# Fitting a nanobody to a bacterial toxin

The target is the cytotoxic translational repressor of a toxin-antitoxin stability system. The binder is a nanobody, numbered sequentially along its chain, as is the target.

Target sequence: MNKINWTSKATKQARKLDRPVRVAIVDAVEQLAEMPDCQNVKALTNHLYGYRLRVGNYRVLFDWDGSIKIVEIQEVRKRDERTY

Starting nanobody: EVQLVESGGGLVQPGGSLRLSCVGSGRFFDNSILGWYRQAPGQEPEFLARITSYGVKRYADSVKGRFTISRDLAKSTVYLQMDYLKPEDTAVYYCNARDSDTDEEAWGQGTQVTVSS

Here is the predicted structure of the unmutated complex.
């Protein structure tokens, strides 16, 4: 199973969210320990980060390295028209 | 302010190897996404490799299996090991650091790599 590490940036973004949204995102992120066998995940191309996890109207941007078994949570953003 | 200095470029024969180094100043280096890019004359800049603050690595398909990114945080240095070099790898190679908190970005001046017989 992968270790899940939160960047300072992602942590600050999550702390700004209403508690129900933040709890839902944290719960969904915990399932990323099962990468690559995860639902709601999409690999990104030509992007600073490798993957996004969809949680309702929010997107969790993250990187994953199966060789060291780390998921690194990079950003938590509300969906916009550019979509991930 | 972060400054980056690349070194290790030069002339190498096809099939050869080269190791690039990039030395950074400042403490934010260990809180940065570090990367290597290259640009050949008349081409758009090309992403090659990235290593994140927790050590997650990503490579462009064009160099996967031939190039390896690594870092030494105690020396504020990021490396690019380049093996099995081809003439099409000829370019100016740049290192990049992006602060994970502020998105502040720094670029090196570049180092020339030439692969020719």
């Amino acid at each position: 199973m992968n270790k899940i590490n939160w960047t300072s940036k992602a942590t600050k973004q999550a702390r700004k969210l209403d508690r129900p949204v933040r709890v839902a995102i944290v719960d969904a992120v915990e399932q990323l320990a099962e990468m690559p066998d995860c639902q709601n995940v999409k690999a990104l191309t030509n992007h600073l980060y490798g993957y996004r996890l969809r949680v309702g109207n929010y997107r969790v941007l993250f990187d994953w390295d199966g060789s060291i078994k780390i998921v690194e949570i990079q950003e938590v953003r509300k969906r916009d028209e550019r979509t991930y | 302010e972060v400054q980056l200095v690349e070194s290790g470029g030069g002339l190498v024969q096809p099939g050869g190897s080269l190791r690039l180094s990039c030395v950074g100043s400042g403490r934010f280096f260990d809180n940065s996404i570090l990367g290597w890019y290259r640009q050949a004359p008349g081409q758009e800049p090309e992403f090659l490799a990235r290593i994140t603050s927790y050590g997650v690595k990503r490579y462009a398909d064009s160099v996967k299996g031939r190039f390896t990114i690594s870092r030494d945080l105690a020396k504020s240095t990021v490396y690019l090991q380049m093996d099995y070099l081809k003439p099409e790898d000829t370019a100016v190679y740049y290192c990049n650091a992006r602060d994970s908190d502020t998105d502040e970005e720094a670029w090196g001046q570049g180092t020339q790599v030439t692969v020719s017989s």

The site spans a helix carrying Lys9, a loop around Leu48, and strands bearing Asp63, Ile70 and Glu72. All structures and binding outcomes here are computed, not measured. Each mutant is compared with its parent, the best design so far. Mutations always refer to the nanobody.

## CDR2 and the target's strands

We begin with R50N+V56L. In CDR2, Arg50 packs against the target's Leu48 and hydrogen-bonds to its backbone, while Val56 rests on target residues Asp63, Trp64, Asp65 and Ile70. Is this mutant better, worse or the same?

Prediction: Far worse. No reliable pose emerges, so contacts cannot explain the drop.

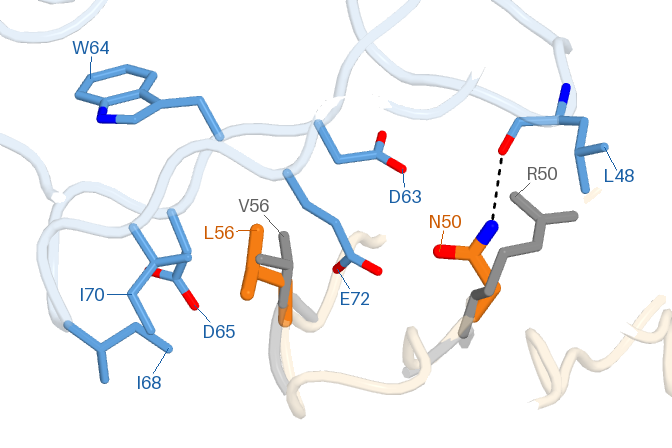
V56L and R50N near target Leu48 and Ile70, with old side chains gray, new ones orange and target residues blue. These views use one predicted model apiece and draw its polar contacts as dashes; the text goes by what most predictions agree on, which may be fewer bonds.

Next comes S53N+Y54Q+D101T. Ser53 hydrogen-bonds to target Glu72, Tyr54 covers target Asn5, Thr7 and Glu72, and CDR3's Asp101 bonds to the target's Lys9 backbone. Which way, if any, does binding move?

Prediction: Downward. The placement is uncertain; disturbing both neighbors of the target's Glu72 at once may be costly.

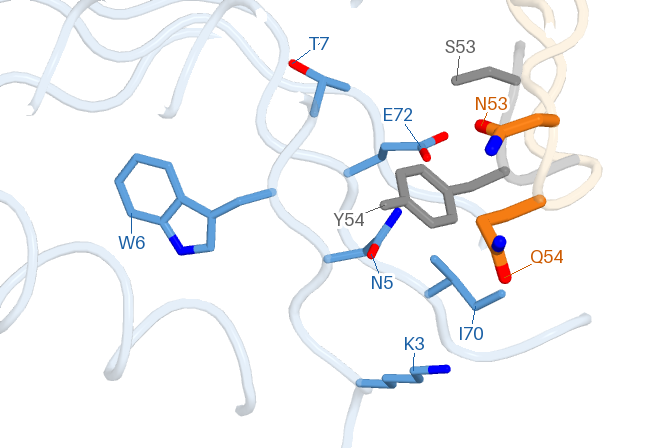
Y54Q and S53N near target Asn5, Thr7 and Glu72.

S53T+V56I adds a methyl group each to Ser53, beside target Glu72, and Val56, on the target's Asp63–Asp65 stretch and Ile70. Is the effect on affinity positive, negative or null?

Prediction: Positive, and this becomes the parent. Thr53 bonds to target Glu72 through its own backbone, and Ile56 keeps valine's partners. A fuller hydrophobic fit may outweigh Lys57's lost hydrogen bond to target Asp65.

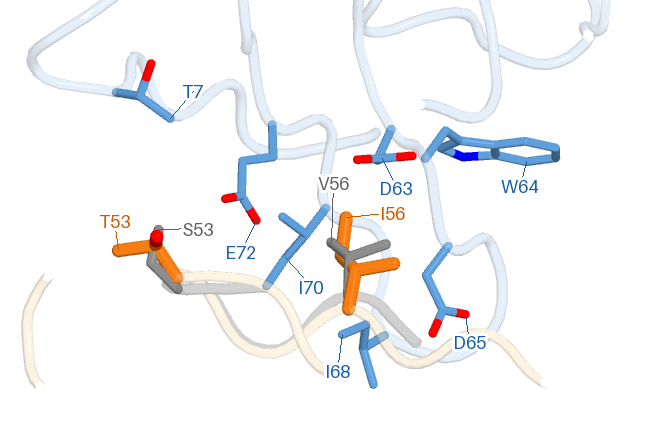
V56I and S53T near target Asp63, Ile70 and Glu72.

## The Leu48 loop and the Ile70 patch

R50N+I56L shortens Arg50, which lies against target Leu48, and moves the branch of Ile56, on the target's Ile70 patch. Does binding survive intact?

Prediction: No, it weakens. Leu56 additionally reaches target Ile68 and Glu72. Asn50 keeps the bond to the target's Leu48 backbone but loses arginine's packing, a possible cost.

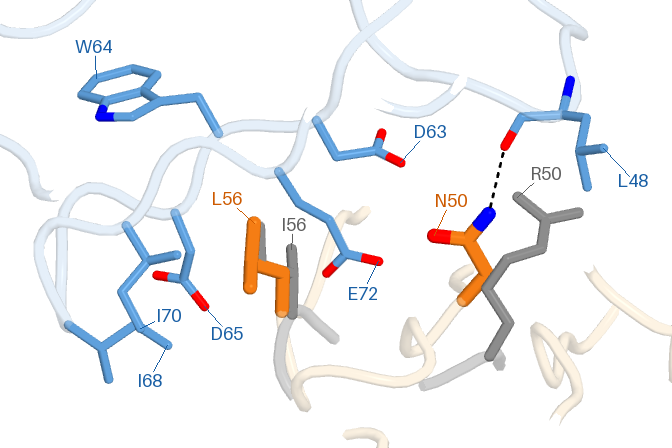
I56L and R50N near target Leu48, Ile68 and Ile70.

I56L+R98V pairs the same swap on the target's Ile70 patch with shrinking CDR3's Arg98, which leans on target Leu48. Would this mutant outcompete the parent?

Prediction: No, it would plausibly lose badly. Without a dependable pose, the cause stays open.

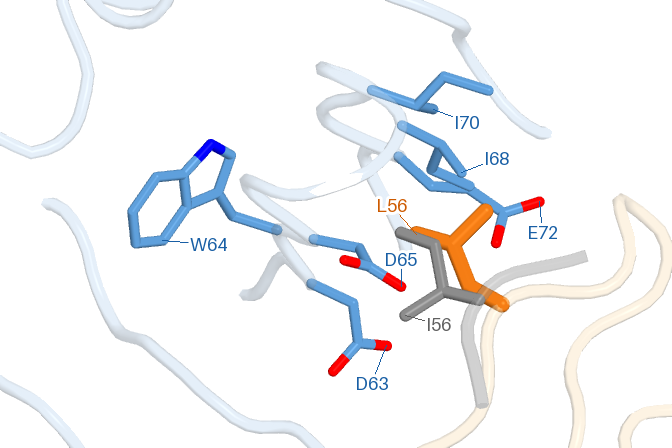
I56L near target Asp63, Trp64 and Ile70.

R50N+T53S changes Arg50, on target Leu48, and returns Thr53, beside target Glu72, to serine. Does it weaken binding?

Prediction: Yes, it does. Ser53 bonds to target Glu72 through both backbone and side chain, but Asn50 only grazes target Leu48. A looser hold on that loop may contribute.

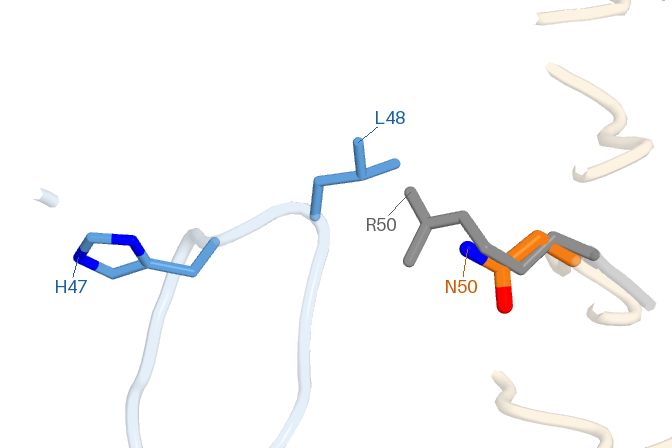
R50N beside target His47 and Leu48.

## CDR3, the Lys9 helix and neighboring contacts

R50N+I56L+D99S revisits Arg50, on target Leu48, and Ile56, on target Ile70, and also replaces Asp99, which has no steady partner. Is it better, worse or the same?

Prediction: Better, making it the parent. Asn50 bonds to the target's Leu48 backbone and Leu56 reaches target Ile68. The backbones of Ser99 and Ser100 now bond to target Lys9, while Ser100 packs on target Thr7 and Asp101 on target Ser8.

Since R50N+I56L alone lost to the same parent, D99S makes the difference here. A small, neutral residue probably lets CDR3 settle against the helix.

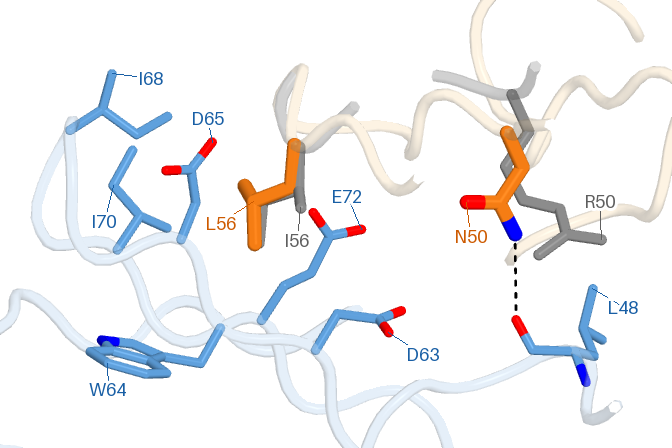
I56L and R50N near target Leu48, Ile68 and Ile70.

In Y54R+R98V, the outgoing Tyr54 touches target Asn5 and Glu72 and bonds to the target's Trp6 backbone; Arg98 packs on target Leu48. Which way does binding go?

Prediction: Upward, and both mutations carry forward. Val98 keeps target Leu48 covered, hydrophobe against hydrophobe. Arg54 touches only target Glu72, whose negative charge may suit it, and framework Phe47 engages target Asn46. R98V fared badly earlier, so context evidently matters.

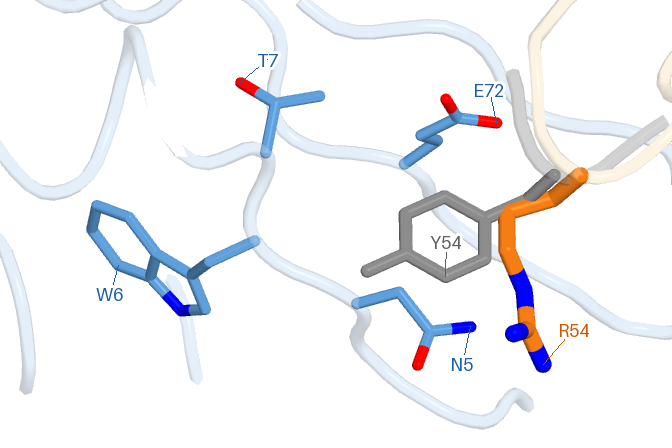
Y54R near target Asn5, Trp6 and Glu72.

S100N+D101E enlarges Ser100, which sits on target Thr7 and pairs backbones with target Lys9, and Asp101, which bonds to target Ser8 and forms a salt bridge with target Lys12. Is the effect positive, negative or null?

Prediction: Strongly negative. Asn100 preserves serine's contacts, but Glu101 merely packs on target Ser8. Its extra length may misplace the charge, costing the salt bridge.

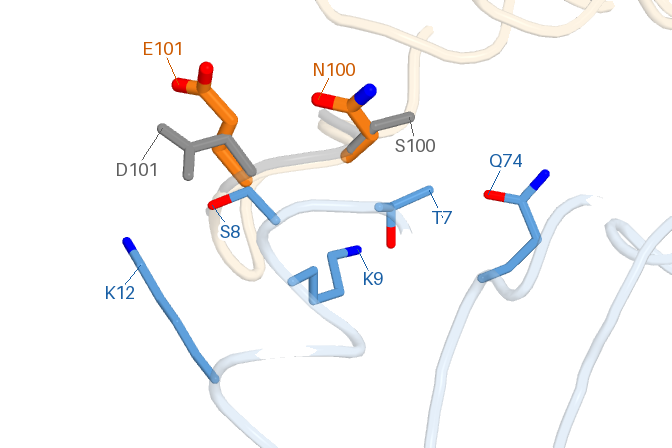
S100N and D101E near target Ser8, Lys9 and Lys12.

I33Y+N50P+S100N alters CDR1's Ile33, now on target Tyr49, Asn50, bonded to the target's Leu48 backbone, and Ser100, on target Thr7. Does binding come through intact?

Prediction: No, it weakens sharply, with no trustworthy pose. Proline cannot donate asparagine's hydrogen bond, one of several possible causes.

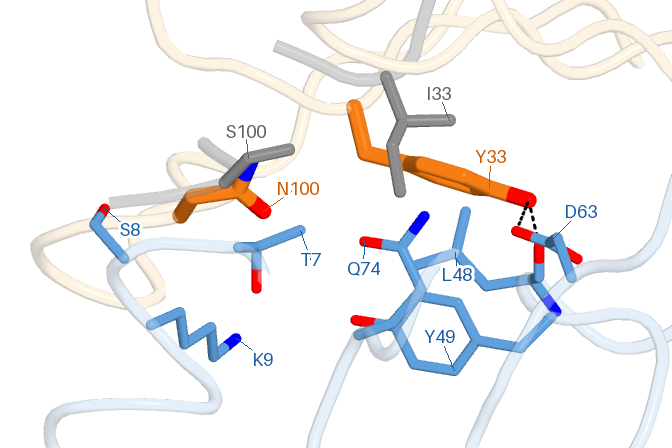
I33Y and S100N near target Tyr49, Thr7 and Lys9.

G55R+S99N+D103S replaces Gly55, which lacks a steady contact, Ser99, backbone-bonded to target Lys9, and Asp103, which brushes that lysine. Would it outcompete the parent?

Prediction: No, it would likely trail far behind. Arg55 skims target Asp65 and Ile68, and Ser103 bonds to target Lys9. However, Asn99 and Ser100 both let go of the target, suggesting that CDR3 has shifted.

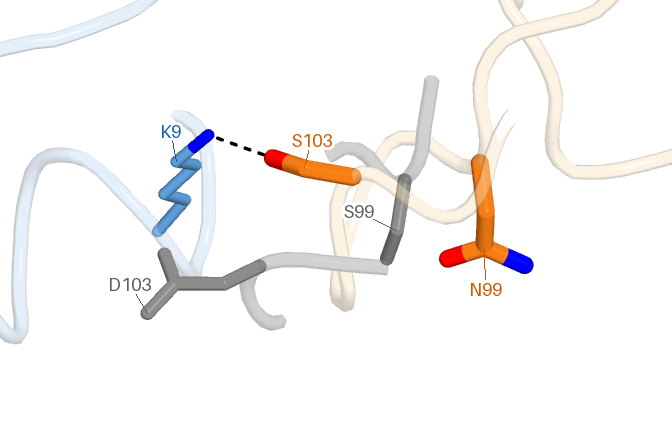
D103S and S99N beside target Lys9.

S100D+T102I changes Ser100 and Thr102, whose backbones both bond to target Lys9. Does this weaken binding?

Prediction: Yes, severely. No convincing pose results; the larger side chains may unsettle this closely fitted loop.

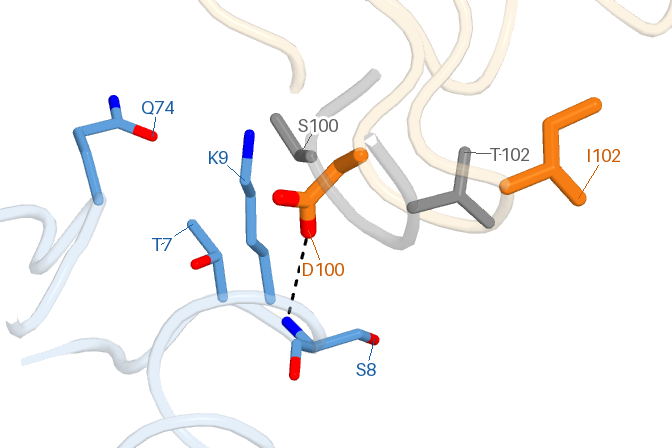
S100D and T102I near target Thr7, Ser8 and Lys9.

## Across the three CDRs

I33H+N50D+R54K touches Ile33, on target Tyr49, Asn50, at the target's Leu48 backbone, and Arg54, on target Glu72. Better, worse or the same?

Prediction: Much worse, and the pose is unresolved. Aspartate lacks asparagine's side-chain hydrogen-bond donor, which might matter, though any of the mutations could be responsible.

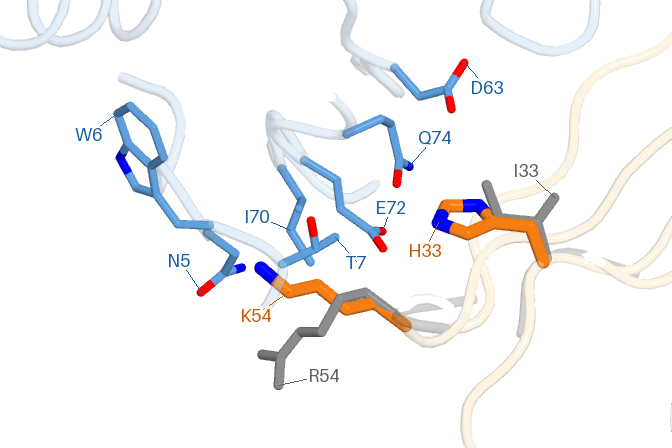
I33H and R54K laid onto the parent's pose, near target Asp63 and Glu72.

G55W+R58N+D103W puts tryptophans at Gly55 and Asp103, which make little contact. It also shortens Arg58, which bonds to the target's His47 and Leu48 backbones, packs on its Tyr49 and Gly50, and forms a salt bridge with its Asp63. Where does binding move?

Prediction: Steeply downward, with no settled pose. Asparagine probably cannot span arginine's partners, and the bulky rings may add trouble.

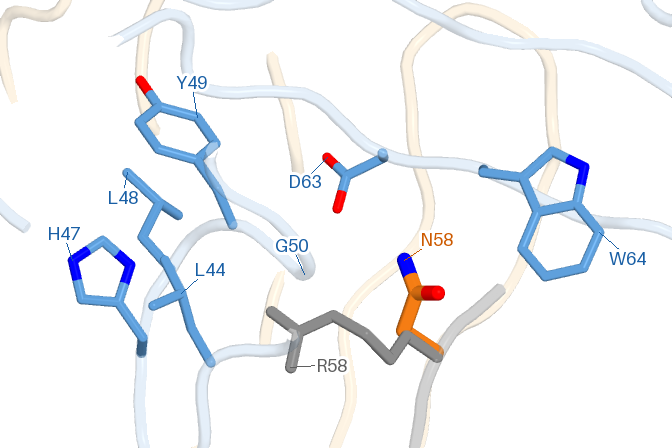
R58N laid onto the parent's pose, near target His47, Leu48 and Asp63.

K57T+S100T puts threonine in place of Lys57, in faint contact with target Asp65, and Ser100, against target Thr7 and Lys9. Is the effect positive, negative or null?

Prediction: Markedly negative. The pose is too uncertain to explain why such modest changes cost so much.

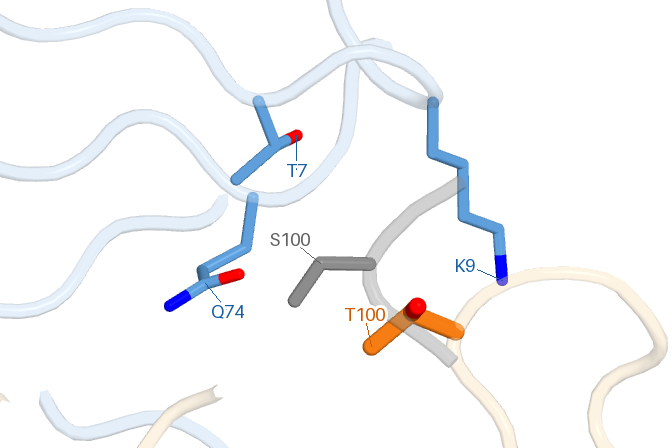
S100T near target Thr7, Lys9 and Gln74.

I33A+S100E trims Ile33, on target Tyr49, and lengthens Ser100, on target Thr7 and Lys9. Does binding hold up?

Prediction: No, it falls a long way. Glu100 adds a bond to the target's Ser8 backbone, and the framework gains contacts with the target's Leu48 loop. But Ala33 loses touch, Thr53 releases target Glu72, and Ser99 releases target Lys9. The nanobody may be sitting differently.

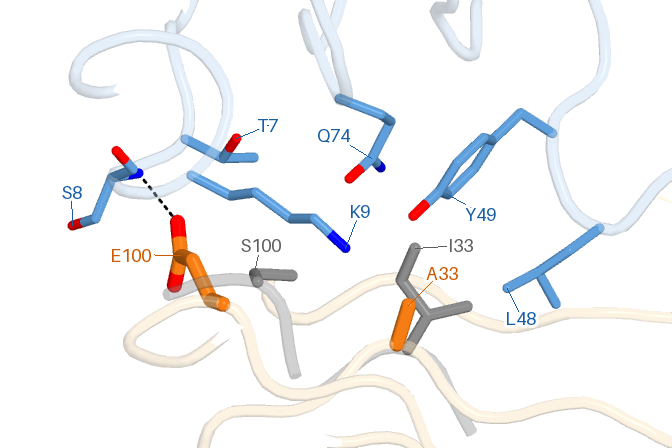
S100E and I33A near target Ser8, Lys9 and Tyr49.

T53S+R58V+V98A shrinks Thr53, bonded to target Glu72, Arg58, bridging the target's Leu48 loop and Asp63, and Val98, on target Leu48. Would it outcompete the parent?

Prediction: No, it would plausibly lose by a wide margin. No firm pose appears, but valine offers neither arginine's charge nor its side-chain hydrogen bonds, a reasonable suspect.

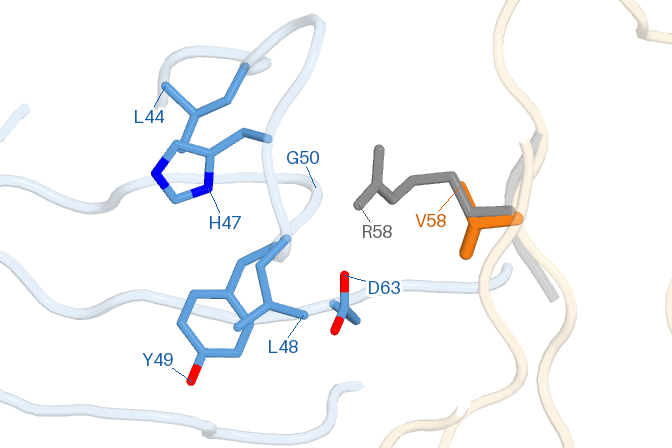
R58V laid onto the parent's pose, near target Leu48, Tyr49 and Asp63.

R54T+L56F replaces Arg54, on target Glu72, and Leu56, nestled against the target's Asp63–Asp65 stretch, Ile68 and Ile70. Does it weaken binding?

Prediction: Yes, greatly. Thr54 bonds to target Glu72, and Phe56 trades target Ile68 for Glu72. Asp103 gains a salt bridge to target Lys9 but nears the target's like-charged Glu75. Thr52, Thr53 and Ser99 all lose contacts, perhaps because the ring displaces the loops.

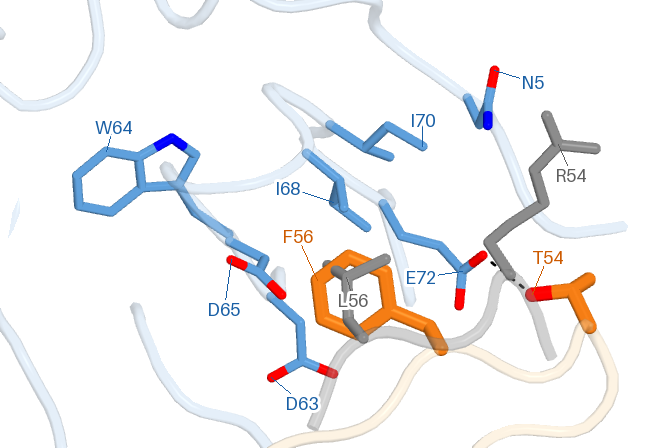
L56F and R54T near target Ile68, Ile70 and Glu72.

## The whole interface

The best design carries R50N+S53T+Y54R+V56L+R98V+D99S. It is predicted to bind far better than the starting nanobody, with moderate confidence in the modelled interface.

Final nanobody: EVQLVESGGGLVQPGGSLRLSCVGSGRFFDNSILGWYRQAPGQEPEFLANITTRGLKRYADSVKGRFTISRDLAKSTVYLQMDYLKPEDTAVYYCNAVSSDTDEEAWGQGTQVTVSS

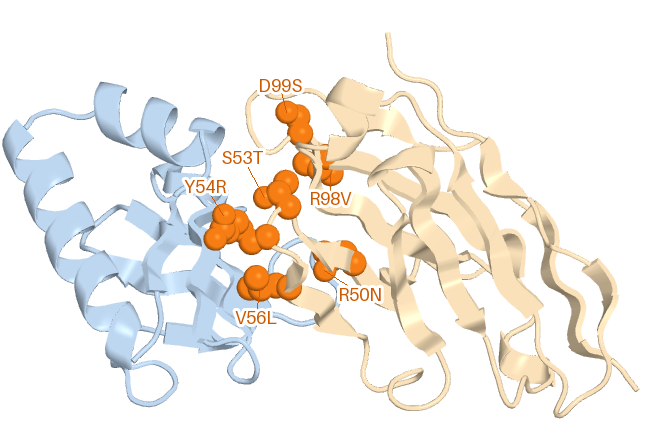
The final complex, with the target pale blue, the nanobody pale orange and side chains that differ from the start as orange spheres.

On the target's strands, the predictions favor a branched aliphatic residue such as Leu56 over Ile68 and Ile70, with the binder's Thr52 and Thr53 offering hydroxyls to Glu72 and its Arg54 alongside. At the target's Leu48 loop, they favor hydrophobic cover from Ile33 and Val98, a hydrogen bond from Asn50, and the long, positive Arg58 reaching across to target Asp63.

At the helix, they favor small, neutral Ser99 and Ser100, whose backbones join Thr102's in holding target Lys9, and the short, acidic Asp101 facing target Lys12. Ser99 has the most direct support, since the other preferences rest on combined mutations and modelled contacts.

The predictions discourage enlarging binder positions 55 or 100, shortening Arg58, or placing an aromatic ring at 56, although each was tried only alongside other mutations. Above all, they favor holding strands, loop and helix together over gaining a new contact at the expense of that fit.